Interviewer: How does a binder grip a sheet whose hydrophobic patch is bordered by arginines and glutamates? It has to cover the greasy part while giving those charges suitable partners. That is the problem this ABM domain-containing protein poses for a helical minibinder of 89 residues.

The target is: MAIAAMWEARTEPGDGSALAAWVHEAALPTVVDAPGLERIEVFAAPDGPDGDRVVVIALWTGPPVALPEPPTALVARPPHTWNFERLSVGP

The starting binder is: MKEFVEKMKSLFEQLRSYARQGDKEKAKETLKEMKAELQKNFIYNGYFILVISNTMVLYDMVFEDEDDLELIDALIDESLKFLEALAAQ

Designer: Every structure and change in binding discussed here is predicted, and none is measured. Binder helix 3 lies across the target's M6, W82 and F84 and reaches its charged E8, R10, R53 and R77. Helix 4 meets the target loop around P49. Each mutant is compared with its parent, the best design so far.

Interviewer: What does Y44G+V57I+M61L do?

Designer: The modelled interface deteriorates. In the parent, binder loop residue Y44 hydrogen-bonds to target E41, while V57 and, faintly, M61 on helix 3 touch target R77. Glycine removes the ring and its hydroxyl, a plausible cost, but the mutant cannot be placed reliably and no edit is isolated.

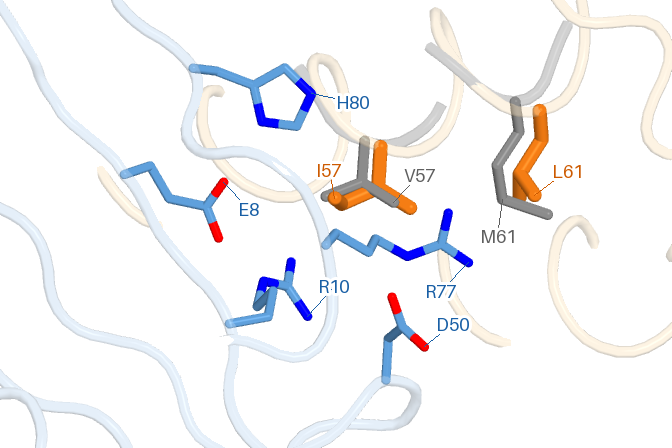
V57I and M61L near target R10 and R77, with old side chains gray, new ones orange and target residues blue. Only one of the repeated predictions is pictured each time, with dashes for its possible hydrogen bonds; the text follows the consensus of the predictions, so the two can differ.

Interviewer: And V57D+E66D+L71Y+E78M?

Designer: This also worsens the modelled interface, leaving the binding position uncertain. The parent's E66 and E78 pair with target R77 and R53, and its L71 rests on target P49 and D50. Shortening one acid and removing the other may outweigh any attraction between the new D57 and nearby target arginines.

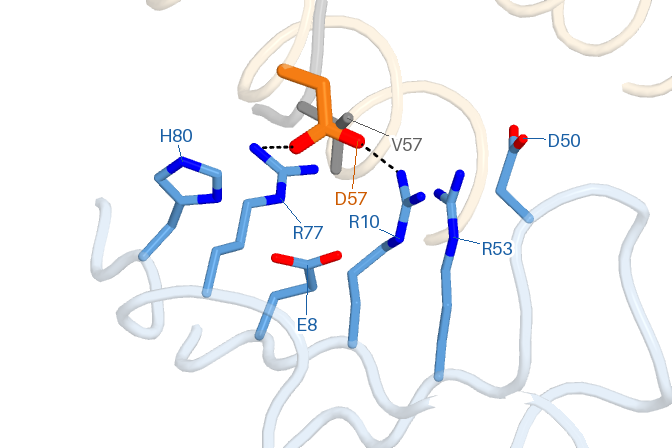
V57D among target E8, R10, R53 and R77.

Interviewer: What about V57Y alone?

Designer: The modelled interface deteriorates. The tyrosine keeps valine's packing on target R10 and R77 and adds hydrogen bonds to target D50 and R77, so the contacts do not explain the decline.

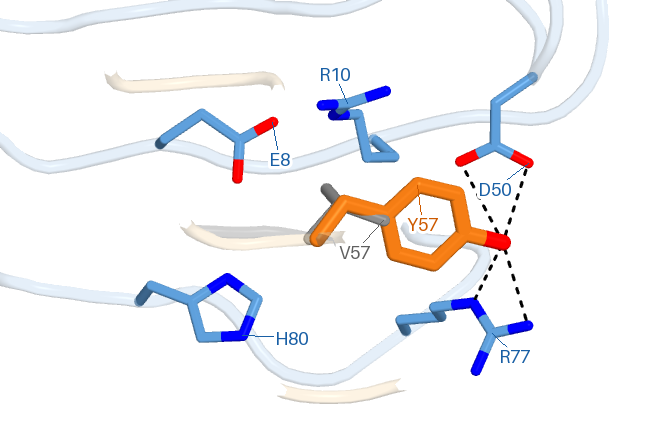
V57Y beside target R10, D50 and R77.

Interviewer: How does I52V+T55S+Y59R+L75Y fare?

Designer: It gives a poorer modelled interface. On helix 3, V52 keeps isoleucine's partners, but S55 only grazes target W82 and R59 leaves it. On helix 4, Y75 adds a hydrogen bond to target D50, while binder S53 loses its bonds to target R10. Those losses may outweigh the gains.

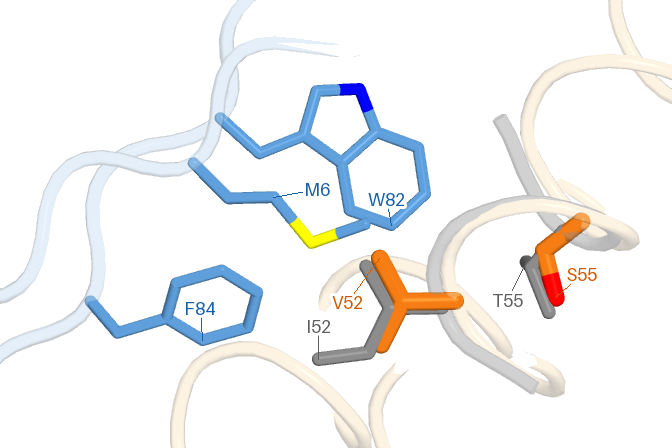
I52V and T55S by target M6, W82 and F84.

Interviewer: What happens with L75W?

Designer: Again the modelled interface deteriorates. Leucine touches only target P49, and the larger indole also reaches target D50 and R53. However, binder L50 leaves target R53 and binder S53 stops bonding to target R10, suggesting that in this parent the ring disturbs its neighbours.

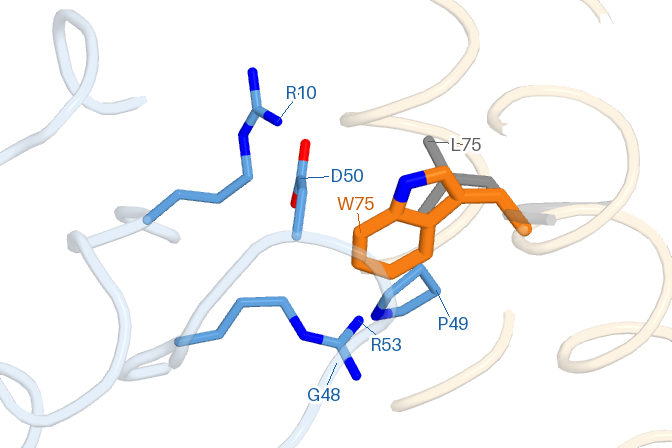
L75W with target P49, D50 and R53.

Interviewer: And K40M+F42M+M56H+E66D?

Designer: The modelled interface deteriorates sharply, with no dependable placement. Binder K40 is peripheral, but F42 sits on target A4 and F84, and M56 on target M6, E8, H80 and W82. A polar histidine may suit that partly greasy spot badly, though the lost phenyl ring or shortened acid could also matter.

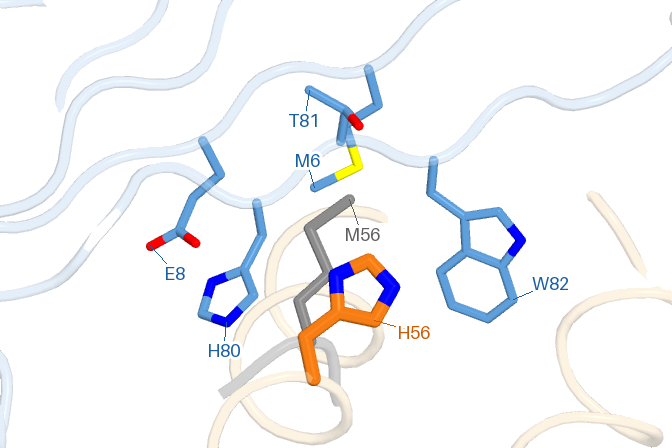
M56H amid target M6, E8, H80 and W82.

Interviewer: What comes of Q39E+F42Y+E66Q+L71I?

Designer: A large deterioration of the modelled interface. In the parent, Q39 on helix 2 hydrogen-bonds to the backbone of target N83. Glutamate cannot donate as glutamine can, and E66Q removes a charge facing target R77. Without a trustworthy mutant structure, both explanations are tentative.

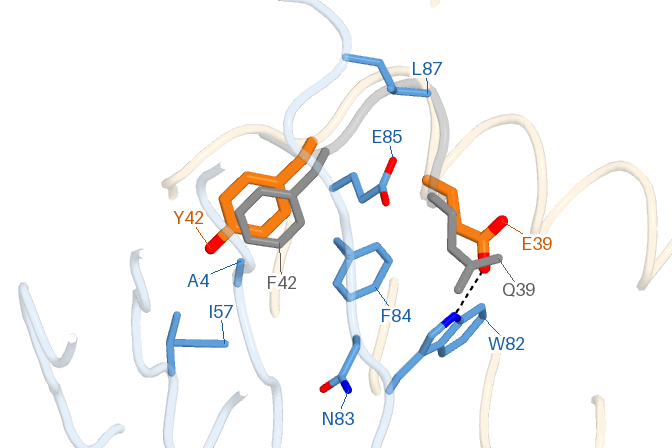
F42Y and Q39E near target A4, N83 and F84.

Interviewer: How about M1Y+V57Q+E78F?

Designer: The modelled interface is much worse, and its geometry unresolved. Binder M1 has no lasting target contact, so suspicion falls on replacing V57 beside target R10 and R77, or on losing E78's salt bridge to target R53.

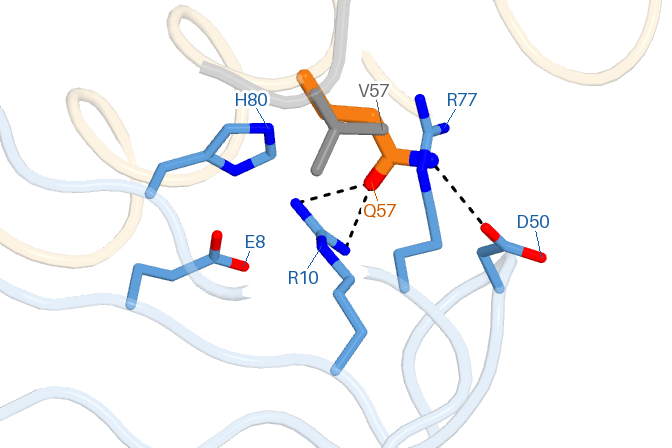
V57Q next to target R10 and R77.

Interviewer: What does I43Y change?

Designer: The modelled interface holds about level. This binder loop position goes from no stable contact to touching target G90, apparently too peripheral to matter. The edit is not kept.

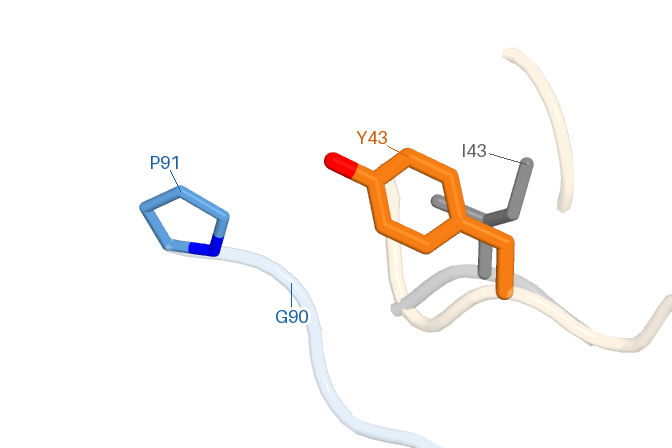
I43Y by target G90 and P91.

Interviewer: And N54D?

Designer: It leaves the modelled interface essentially unchanged. On helix 3, hydrogen bonds to target R10 and R53 become salt bridges. The cost of stripping water from a charge may cancel the added attraction. The starting design remains the parent.

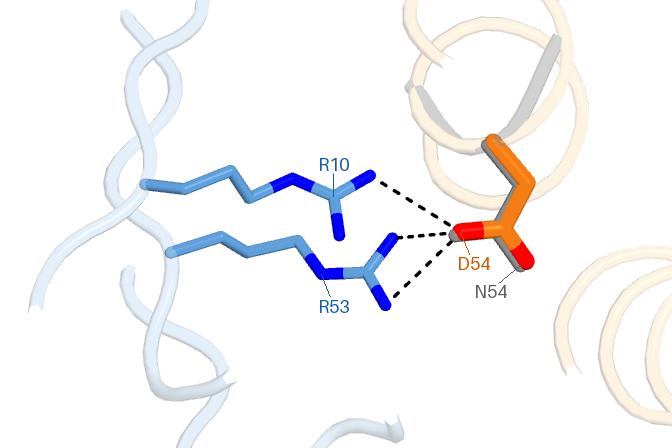
N54D with target R10 and R53.

Interviewer: What about Y44M+V57Y+Y59E+L75W?

Designer: The modelled interface improves, and this mutant becomes the parent. Binder Y57 now hydrogen-bonds to target E8 and the backbone of R10, and packs among target R53, R77 and H80. Binder W75 spreads over target R10, P49, D50 and R53. Meanwhile, binder M44 loses tyrosine's bond to target E41, and E59 gives up target W82. Flat rings suit arginine and proline surfaces, yet each of these rings is unfavorable alone. The benefit seems to depend on the combination, so no single edit earns the credit.

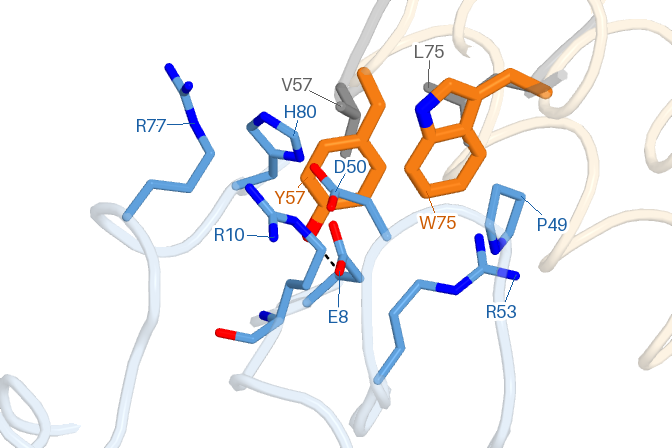
V57Y and L75W among target E8, R10, P49 and R53.

Interviewer: How does I52V do on that parent?

Designer: It improves the modelled interface and is carried forward. Valine touches the same target M6, W82 and F84, while binder F48 gains packing on target F84 and binder M44 on target E41. The smaller side chain may let helix 3 settle better. Its earlier appearance in a losing mutant came with other edits and a different parent.

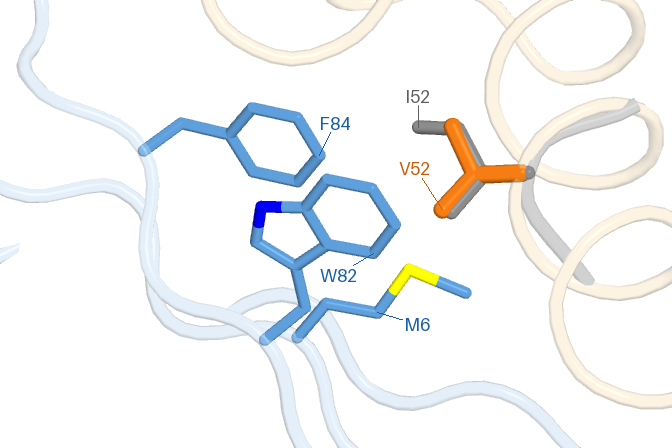
I52V against target M6, W82 and F84.

Interviewer: And E78K?

Designer: The modelled interface deteriorates severely. This helix 4 position trades its salt bridge to target R53 and packing on target P49 for a hydrogen bond to the backbone of target D47. Binder M56 also loses target M6. Reversing the charge beside an arginine is the likely cost.

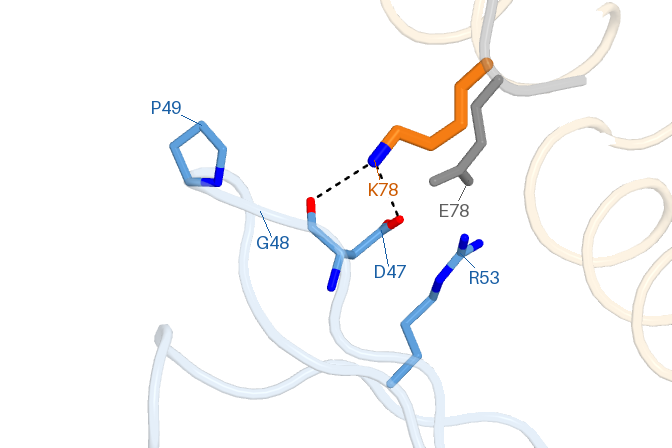
E78K near target D47, P49 and R53.

Interviewer: What follows from D60T?

Designer: A steep decline in the modelled interface. From helix 3, D60 forms a salt bridge with target R77 and a hydrogen bond with target H80. Neutral threonine merely brushes that histidine, and binder M56 again loses target M6. The carboxylate appears to anchor this end of the helix.

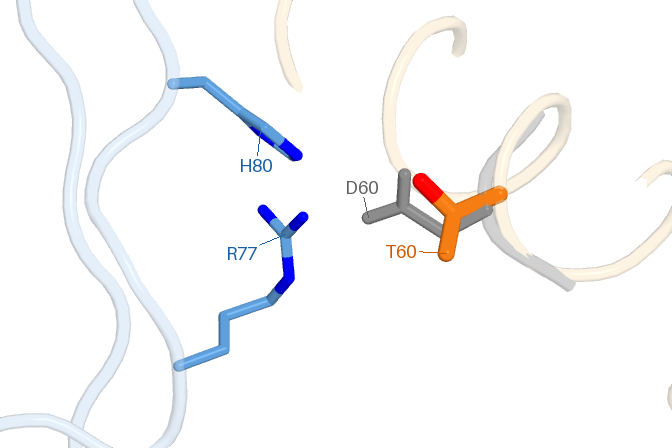
D60T beside target R77 and H80.

Interviewer: How does F42W+S53Y+L71F+E78W turn out?

Designer: The modelled interface deteriorates greatly, and no convincing arrangement emerges. The parent's small S53 hydrogen-bonds to target E8 and R53, where tyrosine may not fit. But every edit adds bulk, and E78W also removes a salt bridge, so the cause stays open.

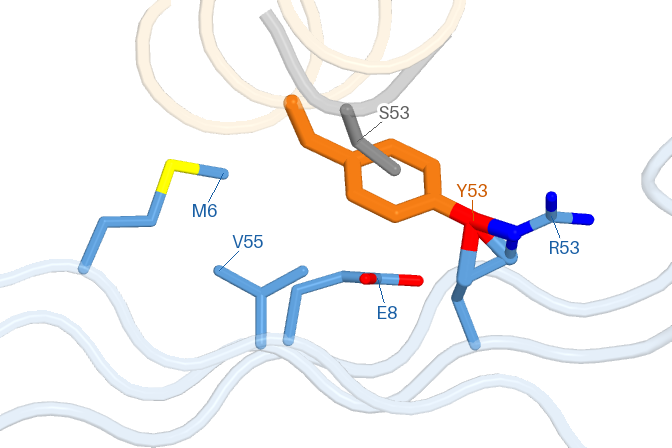
S53Y among target M6, E8, R53 and V55.

Interviewer: And F42M+W75L+E78D?

Designer: Here too the modelled interface is far poorer, with no reliable docking. The edits remove binder rings from target F84 and the P49 loop, and shorten the acid facing target R53. Lost surface and lost reach are both plausible causes.

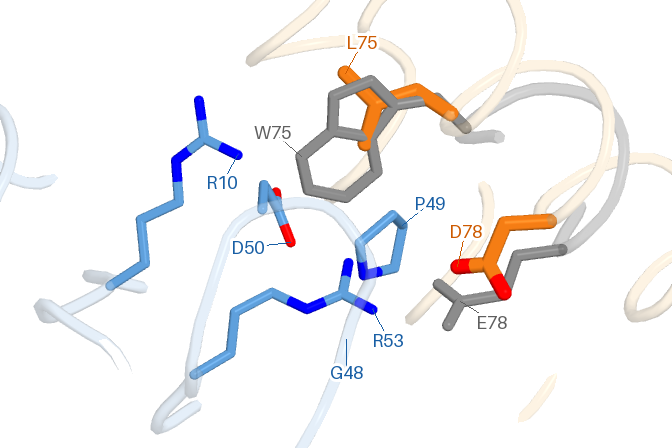
W75L and E78D by target P49, D50 and R53.

Interviewer: What does A19V+M44Y+L50M do?

Designer: The modelled interface improves, making this the parent. Restored binder Y44 hydrogen-bonds to target E41 and lies on target I57 and L59, pairing a polar tip with a hydrophobic ring. Binder M50 touches target A45 as leucine did, and position 19 on helix 1 stays off the interface. Some packing by binder I49 and A74 is lost. The tyrosine is an appealing explanation, but it is not tested alone.

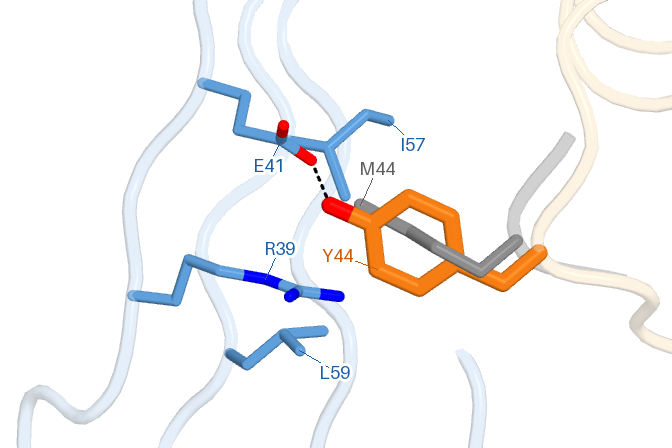
M44Y with target E41, I57 and L59.

Interviewer: What about L38A+F48D+M50H+Y57V?

Designer: The modelled interface deteriorates heavily, and the binder's position becomes doubtful. The parent's L38 and F48 cover target W82 and F84. Shrinking one and charging the other probably spoils that cover, though histidine near target A45 and the loss of binder Y57's hydrogen bonds may contribute.

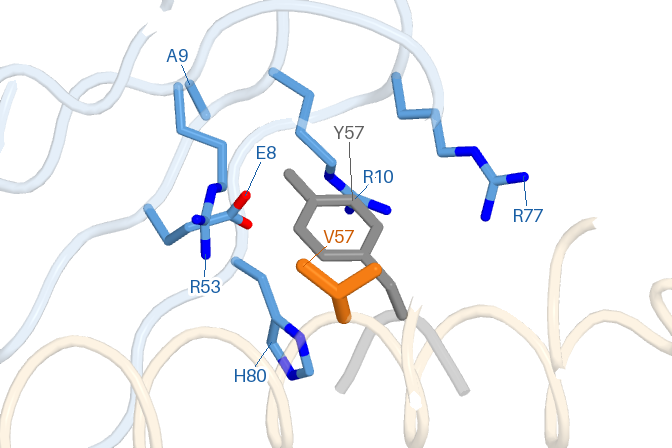
Y57V amid target E8, R10, R53 and H80.

Interviewer: And M50L+Y57V+W75L?

Designer: These reversions make the modelled interface much worse. Binder V57 keeps only target R10 and R77, L75 only target P49, and position 50 shifts from target A45 to R53. Binder D60 also loses its salt bridge to target R77. This suggests the rings support a wider network, although the three edits are not separated.

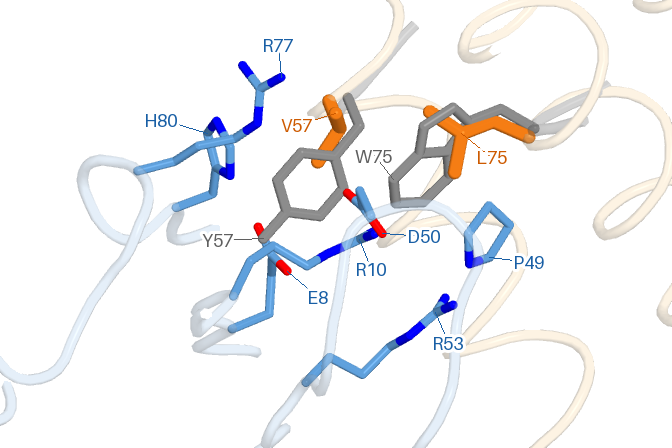
Y57V and W75L near target R10, P49, R53 and R77.

Interviewer: Which design comes out best overall?

Designer: The one carrying A19V+L50M+I52V+V57Y+Y59E+L75W relative to the start. Its modelled interface is greatly improved and confidently predicted.

Its sequence is: MKEFVEKMKSLFEQLRSYVRQGDKEKAKETLKEMKAELQKNFIYNGYFIMVVSNTMYLEDMVFEDEDDLELIDAWIDESLKFLEALAAQ

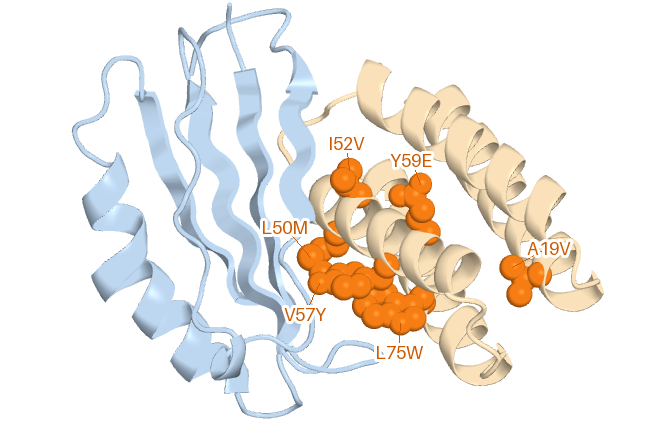
The final complex, with the target pale blue, the binder pale orange and side chains that differ from the start as orange spheres.

Interviewer: So what does this target want from a binder?

Designer: The predictions favor hydrophobic cover over target M6, W82 and F84, supplied by binder L38, F42, F48, I49, V52 and M56, with valine preferred to isoleucine at 52 where tested alone. At the charged border, they favor binder acids D60 and E78 facing target R77 and R53. Single edits give the clearest evidence for those two.

They also favor binder Y57 and W75 together against the target's arginines and P49 loop, though neither helps the starting design alone. With less certainty, they favor tyrosine at binder position 44 and a small hydrogen-bonding residue at 53. The changes to avoid are neutralizing or reversing the anchoring acids, putting polar groups into the hydrophobic cover, and adding bulk that gains contacts at the expense of its neighbours' hydrogen bonds.